# Mutational analysis of a minibinder against a DUF3764 domain-containing protein

The target is a bacterial DUF3764 domain-containing protein, or possibly one domain of it, with the sequence: MAKFALIKFKINNDFHDWEQVFYSHQPLARQAGILELFHAKQADDPSSVAVLMTASSFDVFDDFMKNAAEEIASSGHILESTEVTMYEN

The starting design is a 91-residue minibinder with the sequence: LSLFERLVKEVIPDASDAVARKAYNEAKDLLRWLQELGIPLTLNVLRVAFLPVVKSVMVAAGKSSQKDWKYAEEVFNDENILKAAEEILND

The predicted pose of the binder on its target:
């Protein structure tokens, strides 16, 4: 059974600049067992971003988010704006 | 070289064979993982598996402009994604 996290947040930079940093971090995220399924900017507000991730357990998400907070912030992701919704299928 | 590796070298002409093979192995591992999770390998799922792998390599190679992204998406078109995935899954 797959687990999913829908992560919505604001960025303080341009979407393309955020996206470059996002891709630079993805090899480590994949090694940690987290796969990005999509990311997008909001059509009418490009400072609002959504990312859908999948992993084998919710603990994998929790551990990764705790350990990577500074790297996440370095992308332009405004940490205090973050909203996470968990799903399973 | 697999089709996936040739496509990586098309978007990153200076990529070594080792870089292209690492990207291939990562793509292969992702497809296996998606299958183990029970996620169907539709074209849309294949695209979201392959493009992030390729774009991660492109960023590391300094090829991250909007033109570089557009070219990568043109090279990894629907037909190439399907052919590359079929080759990987039969490997």
């Amino acid at each position: 059974m797959a687990k999913f996290a829908l992560i919505k947040f604001k960025i303080n930079n341009d979407f393309h600049d955020w996206e470059q940093v996002f891709y630079s971090h993805q090899p480590l995220a994949r090694q940690a067992g987290i796969l990005e399924l999509f990311h997008a900017k909001q059509a009418d507000d490009p400072s609002s971003v959504a990312v859908l991730m999948t992993a084998s357990s919710f603990d994998v998400f929790d551990d990764f988010m705790k350990n990577a907070a500074e790297e996440i912030a370095s992308s332009g992701h405004i940490l205090e704006s973050t909203e996470v919704t968990m799903y399973e299928n | 070289l697999s089709l996936f590796e040739r496509l990586v070298k098309e978007v990153i002409p200076d990529a070594s064979d080792a870089v292209a093979r690492k990207a291939y192995n990562e793509a292969k591992d992702l497809l296996r993982w998606l299958q183990e999770l029970g996620i169907p390998l539709t074209l849309n799922v294949l695209r979201v598996a392959f493009l992030p792998v390729v774009k991660s390599v492109m960023v590391a190679a300094g090829k991250s402009s909007q033109k570089d992204w557009k070219y990568a998406e043109e090279v990894f078109n629907d037909e190439n994604i399907l052919k590359a995935a079929e080759e990987i899954l039969n490997d």

The site combines a target helix, running through His16, Tyr23 and Arg30, with a strand spanning Leu35 to Phe38 and several neighbouring residues. Helix 2 of the binder lies against target Arg30 and Leu35, helix 3 covers target Tyr23 and Leu37, and the following loop and helix 4 reach target His16, Glu19 and Gln20. All structures and binding effects described here are computed, and none has been measured. Each design is compared with its parent, the best design up to that point.

## p.Glu26Asp/p.Leu30Met

The pair p.Glu26Asp/p.Leu30Met leaves predicted binding essentially unchanged. In binder helix 2, Met30 packs against target Arg30 and Leu35 as leucine does, while the shorter Asp26 loses the salt bridge to that arginine. Binder Ser56 also loses its hydrogen bond to it, so these polar links appear dispensable here. The starting design remains the parent.

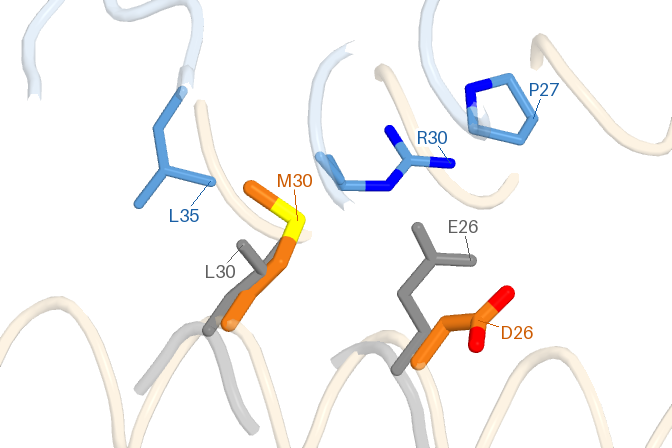
The mutations p.Glu26Asp/p.Leu30Met near target Pro27, Arg30 and Leu35, with old side chains in gray, new ones in orange and target residues in blue. The close-ups each come from a single predicted structure, whose polar contacts are dashed; the description keeps to bonds found in a majority of the models.

## p.Val53Ile/p.Trp69Phe

The predicted effect of p.Val53Ile/p.Trp69Phe is neutral, and neither mutation is kept. Binder position 53, in helix 3, only grazes target Arg30 with either side chain. In helix 4, Phe69 lacks the tryptophan's hydrogen bond to target Glu19 but still rests on His16 and Tyr23, suggesting that a smaller aromatic ring suffices.

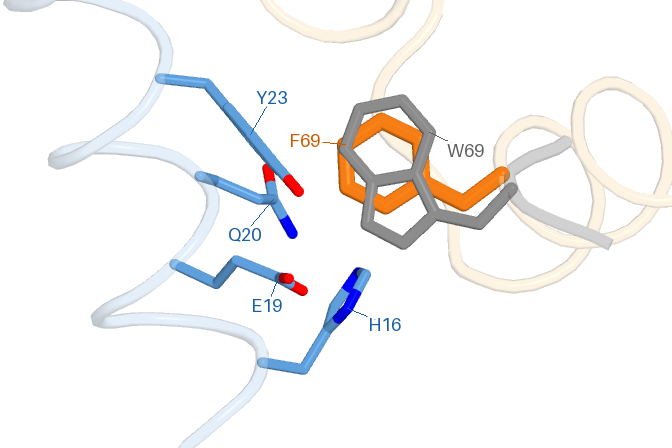
The mutation p.Trp69Phe beside target His16, Glu19, Gln20 and Tyr23.

## p.Ser64Glu

With p.Ser64Glu, the design is predicted to bind more weakly and is set aside. Binder Ser64, in the loop before helix 4, hydrogen-bonds to target His16 through its backbone and both bonds to and packs against target Gln20. The mutant cannot be placed reliably, but its negative charge may be unwelcome near the target's acidic Asp14 and Glu19.

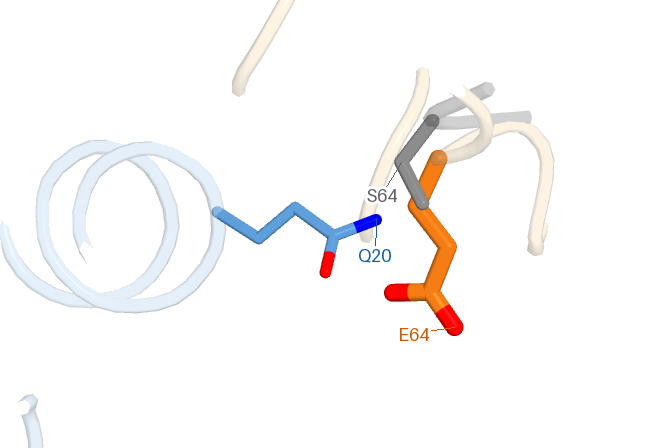
The mutation p.Ser64Glu beside target Gln20.

## p.Trp33Leu

The mutation p.Trp33Leu makes little difference to predicted binding and is not retained. Binder Trp33, in helix 2, covers target Gly33, Ile34 and Leu35. The modelled arrangement of the mutant is uncertain, so whether leucine replaces this packing is unknown.

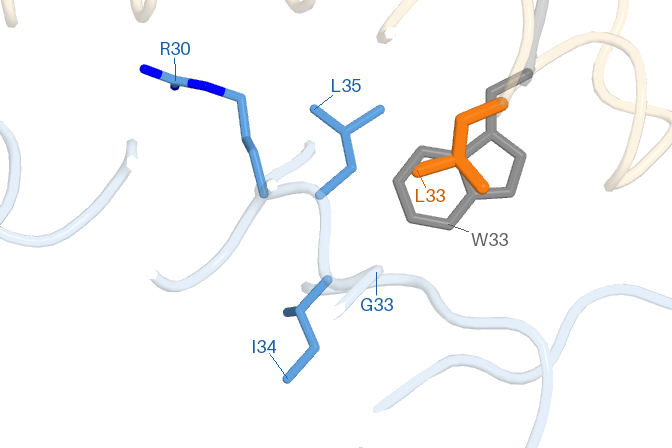
The mutation p.Trp33Leu with target Arg30, Gly33, Ile34 and Leu35.

## p.Glu26Ala/p.Gln66Met

Together, p.Glu26Ala/p.Gln66Met are predicted to diminish binding, and the parent stands. Alanine cannot form the salt bridge from binder Glu26 to target Arg30, and methionine replaces a helix 4 glutamine that rests on target His16. Without a dependable model of the complex, the loss cannot be traced to either mutation.

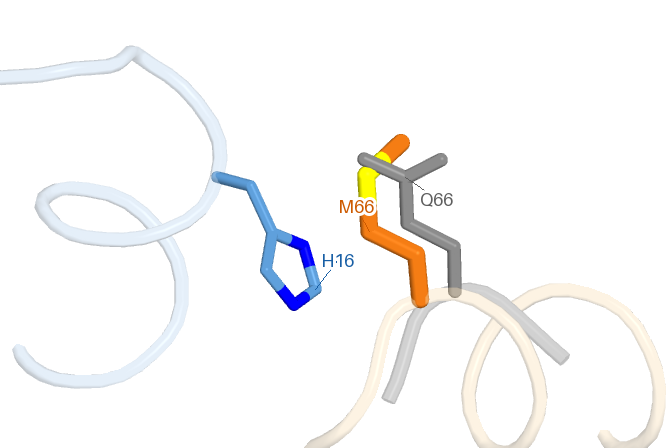
The mutation p.Gln66Met beside target His16.

## p.Trp33Arg/p.Gln66Arg

The design carrying p.Trp33Arg/p.Gln66Arg is predicted to bind far more tightly and becomes the parent. Binder Arg33 gives up packing on target Gly33 and Ile34, keeps Leu35, and hydrogen-bonds to the backbone of target Arg30. Binder Arg66 stays against target His16 and adds a salt bridge to Asp14. Elsewhere, binder Ile39 meets target Thr54, while binder Ser56 loses its bond to target Arg30. Arginine plausibly suits both places because its long stem can pack while its tip reaches a polar partner, although the two contributions are not separated.

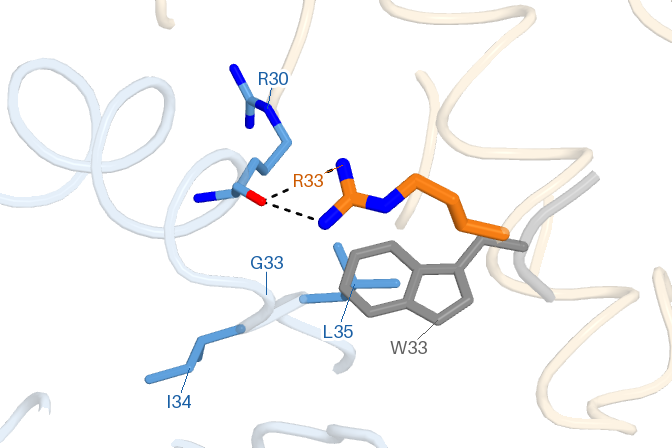
The mutation p.Trp33Arg with target Arg30, Gly33, Ile34 and Leu35.

## p.Leu30Tyr

For p.Leu30Tyr the predicted effect is positive, and the mutation is carried forward. Binder Tyr30 preserves the leucine's packing against target Arg30 and Leu35 and adds a hydrogen bond to the backbone of target Glu36. Binder Leu37 also gains contact with target Ala55. The likely advantage is a ring that covers the same surface while presenting a hydroxyl to the strand.

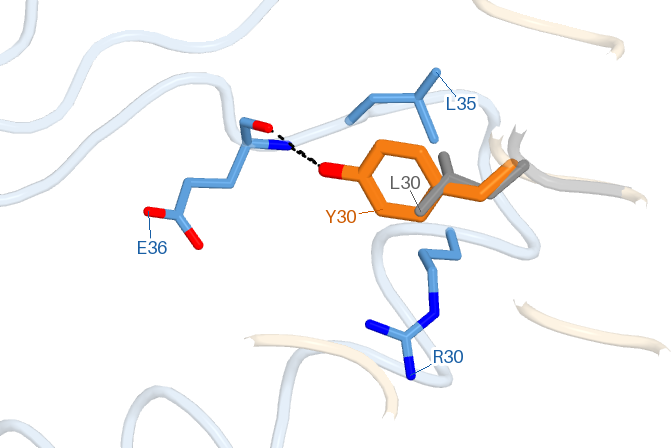
The mutation p.Leu30Tyr with target Arg30, Leu35 and Glu36.

## p.Tyr30Arg

The mutation p.Tyr30Arg is predicted to diminish binding greatly, so tyrosine stays. It removes the ring that lies on target Arg30 and Leu35 and the hydroxyl able to bond to Glu36. No reliable binding geometry emerges, but repulsion between the new arginine and target Arg30 is a reasonable inference.

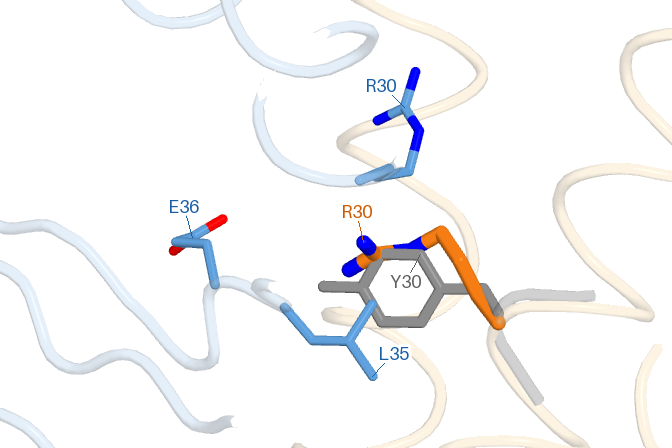
The mutation p.Tyr30Arg with target Arg30, Leu35 and Glu36.

## p.Val48Thr

Predicted binding holds level with p.Val48Thr, which is not adopted. In binder helix 3, threonine packs against target Leu37 as valine does and adds a hydrogen bond to its backbone. That bond may merely repay the cost of removing water from the hydroxyl.

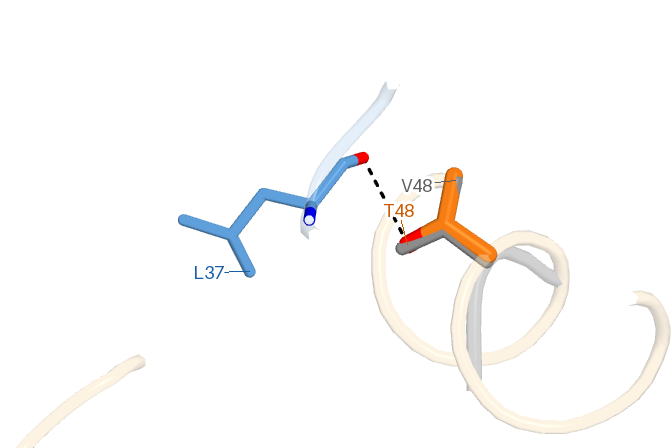
The mutation p.Val48Thr beside target Leu37.

## p.Pro52Asn

The mutation p.Pro52Asn is predicted to boost binding greatly, giving a new parent. Binder Pro52, in helix 3, rests on target Tyr23, whereas Asn52 packs against target Gln26 and hydrogen-bonds to Gln26, Arg30 and Glu36. Binder Val48 gains contact with target Glu36, and binder Ile39 shifts from target Leu37 and Thr54 to Phe4. An amide both donates and accepts hydrogen bonds, which probably suits this polar cluster between the target's helix and strand. Removing a helical proline may also help.

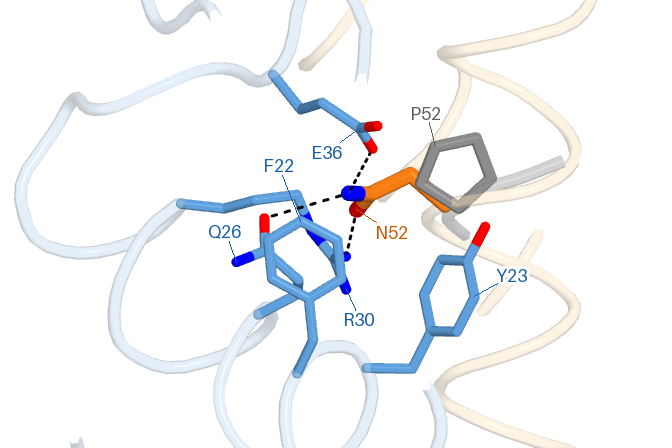
The mutation p.Pro52Asn among target Phe22, Tyr23, Gln26, Arg30 and Glu36.

## p.Ser65Thr/p.Arg66Tyr

The design with p.Ser65Thr/p.Arg66Tyr is predicted to bind about as tightly as the parent, which is retained. Binder loop residue 65 only brushes target His16 in either form. Binder Tyr66 trades the salt bridge to target Asp14 and the packing on His16 for a bond from its own backbone to His16, suggesting that the salt bridge is not essential.

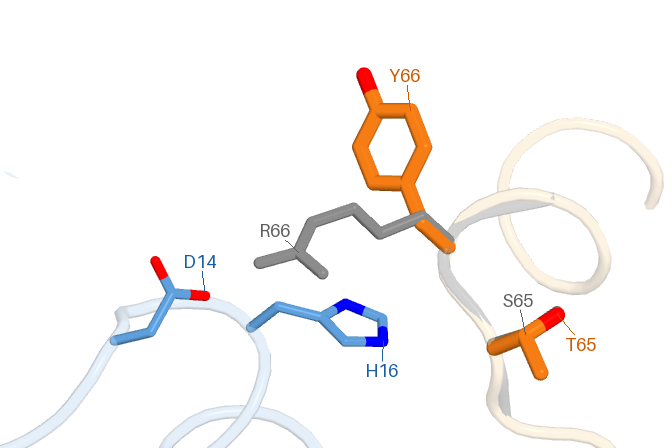
The mutations p.Ser65Thr/p.Arg66Tyr near target Asp14 and His16.

## p.Asn52Met

The predicted effect of p.Asn52Met is negative, and asparagine is kept. Binder Met52 packs against target Phe22, Tyr23, Gln26 and Glu36 but forms none of the amide's hydrogen bonds. Broader nonpolar contact apparently does not compensate for leaving the target's polar groups without this partner.

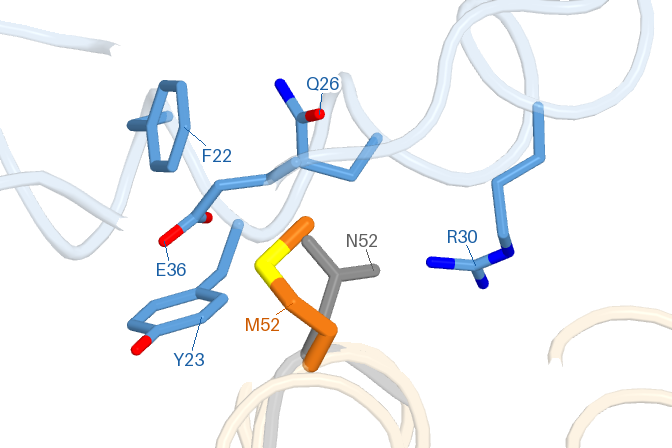
The mutation p.Asn52Met among target Phe22, Tyr23, Gln26, Arg30 and Glu36.

## p.Asn52Lys

With p.Asn52Lys, the design is predicted to bind more weakly and does not replace the parent. Binder Lys52 packs against target Tyr23 and Glu36, forms a salt bridge with Glu36 and bonds to His39, but abandons Gln26 and Arg30. In helix 2, binder Tyr30 loses its packing on target Arg30, binder Arg33 moves its bond from the backbone of target Arg30 to that of Gly33, and binder Leu34 leaves target Leu35. Lysine thus seems to serve the acidic side of the cluster at the expense of the rest.

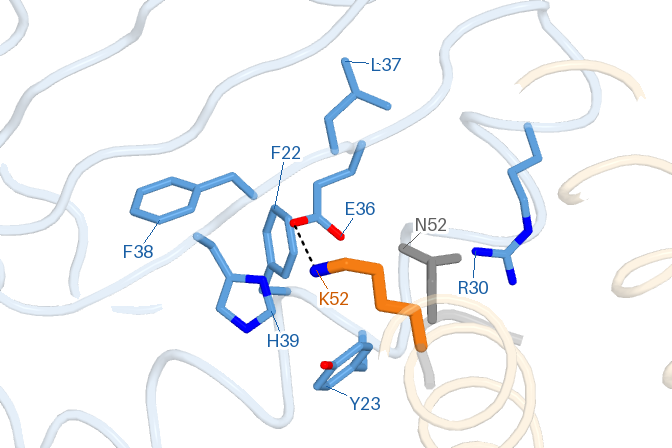
The mutation p.Asn52Lys among target Tyr23, Arg30, Glu36, His39 and their neighbours.

## p.Glu26Gln/p.Lys55Met

No appreciable change in binding is predicted for p.Glu26Gln/p.Lys55Met, and the parent stands. Binder Gln26 replaces the salt bridge to target Arg30 with a hydrogen bond, and Met55 in helix 3 lies on target Tyr23 as lysine does. Binder Trp69 now packs against target Glu19 instead of bonding to it. Neither of the removed charges appears necessary.

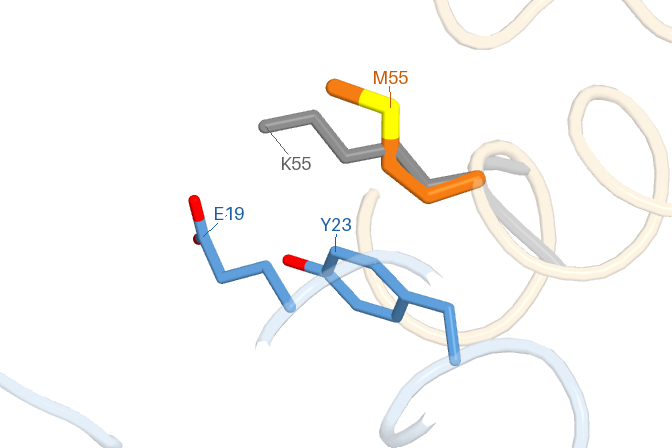
The mutation p.Lys55Met near target Glu19 and Tyr23.

## p.Val48Thr/p.Ser64Gly

The combination p.Val48Thr/p.Ser64Gly has a neutral predicted effect and is not kept. Binder Thr48 retains target Glu36 and Leu37 and bonds to the latter's backbone, but loses Phe38. Binder Gly64 gives up target Gln20 while keeping its backbone bond to His16, which the backbone of binder Arg66 now also engages. The serine side chain therefore seems expendable in this setting.

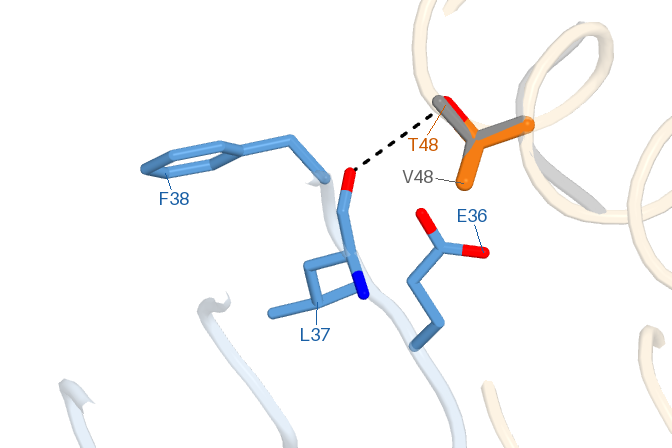
The mutation p.Val48Thr with target Glu36, Leu37 and Phe38.

## p.Leu37Ser

Predicted binding is about the same after p.Leu37Ser, so leucine remains. Binder Leu37, in helix 2, contacts target Ala2, Ala55 and Ser56, whereas serine scarcely reaches Ala2. Binder Ile39 moves from target Phe4 to target Leu37 and Thr54, which may offset the lost packing.

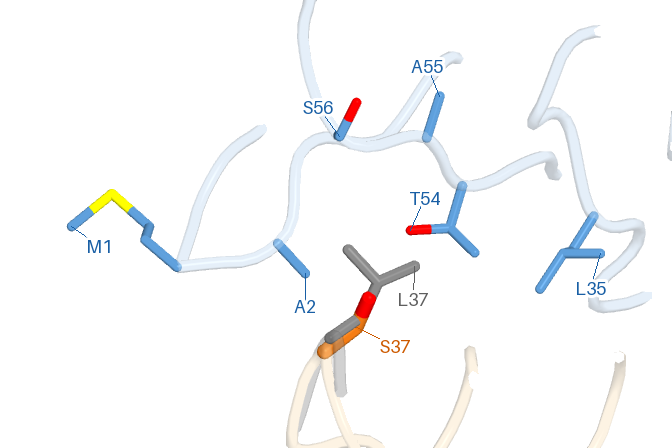
The mutation p.Leu37Ser near target Met1, Ala2, Leu35, Thr54, Ala55 and Ser56.

## p.Val48Thr/p.Trp69Phe

Pairing p.Val48Thr/p.Trp69Phe is predicted neither to boost nor to diminish binding, and the parent is unchanged. Binder Thr48 again exchanges contact with target Phe38 for a bond to the backbone of target Leu37. Binder Phe69 loses the hydrogen bond to target Glu19 but packs across His16, Glu19, Gln20 and Tyr23, and the backbone of binder Arg66 bonds to target His16. Aromatic packing again appears sufficient at position 69.

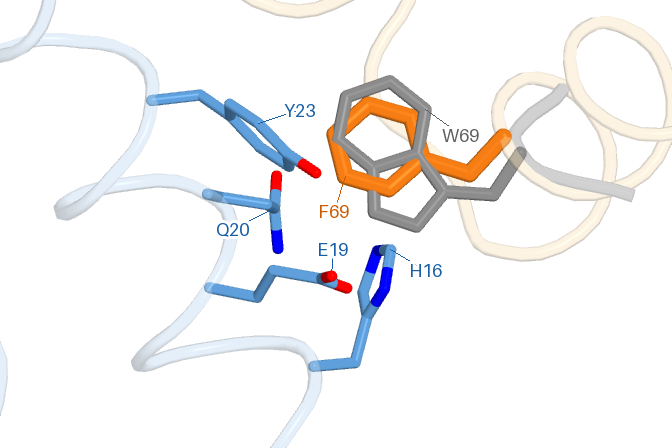
The mutation p.Trp69Phe with target His16, Glu19, Gln20 and Tyr23.

## p.Ser64Met

The predicted effect of p.Ser64Met is negligible, and serine is retained. Binder Met64 still packs against target Gln20 and uses its backbone to bond to both His16 and Gln20. Since glycine and methionine are both tolerated, the earlier glutamate penalty more plausibly reflects charge than size, although it arises in a different parent.

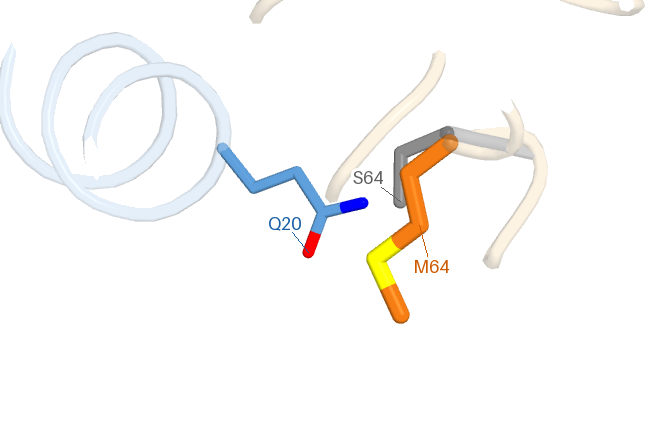
The mutation p.Ser64Met beside target Gln20.

## p.Glu26Leu/p.Arg66Thr

The design with p.Glu26Leu/p.Arg66Thr is predicted to bind much like its parent and is not adopted. Binder Leu26 hardly reaches target Arg30, and binder Thr66 keeps target His16 but loses Asp14. Both salt bridges thus disappear at little predicted cost. This hints that binder Arg33 matters more in the earlier arginine pair, though no design tests it alone.

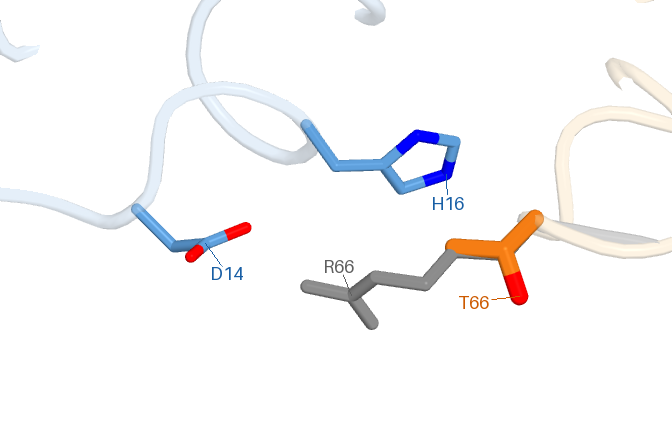
The mutation p.Arg66Thr near target Asp14 and His16.

## The final design and the target's preferences

The best design overall carries p.Leu30Tyr/p.Trp33Arg/p.Pro52Asn/p.Gln66Arg. It is predicted to bind far more tightly than the starting design, and its interface is modelled with confidence.

Its sequence is: LSLFERLVKEVIPDASDAVARKAYNEAKDYLRRLQELGIPLTLNVLRVAFLNVVKSVMVAAGKSSRKDWKYAEEVFNDENILKAAEEILND

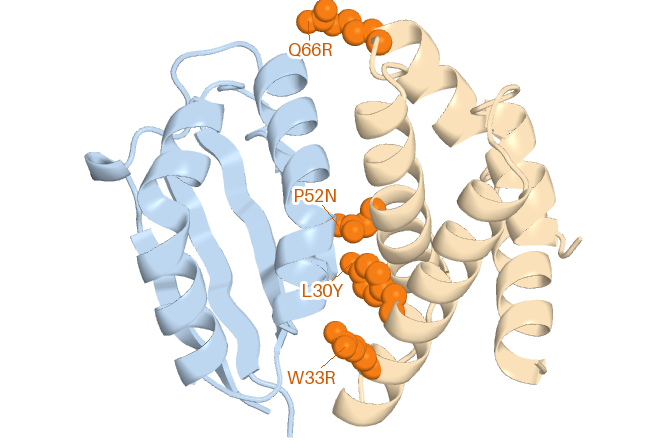
The whole final complex, with the target in pale blue, the binder in pale orange and side chains that differ from the start as orange spheres.

The predictions favour a binder that combines packing with well-placed hydrogen bonds around target Gln26, Arg30, Leu35 and Glu36. Binder position 52 does best with a small amide that can both donate and accept, and position 30 with a tyrosine that packs while reaching the strand backbone. Arginines at binder positions 33 and 66 are favoured as a pair, although position 66 also accepts tyrosine or threonine in the combinations examined.

The surrounding binder positions are more permissive: either aromatic residue tried at 69, valine or threonine at 48, lysine or methionine at 55, leucine or serine at 37, and uncharged residues of varied size at 64. The predictions disfavour arginine at binder position 30, proline, methionine or lysine in place of Asn52, glutamate at 64, and alanine at 26 combined with methionine at 66.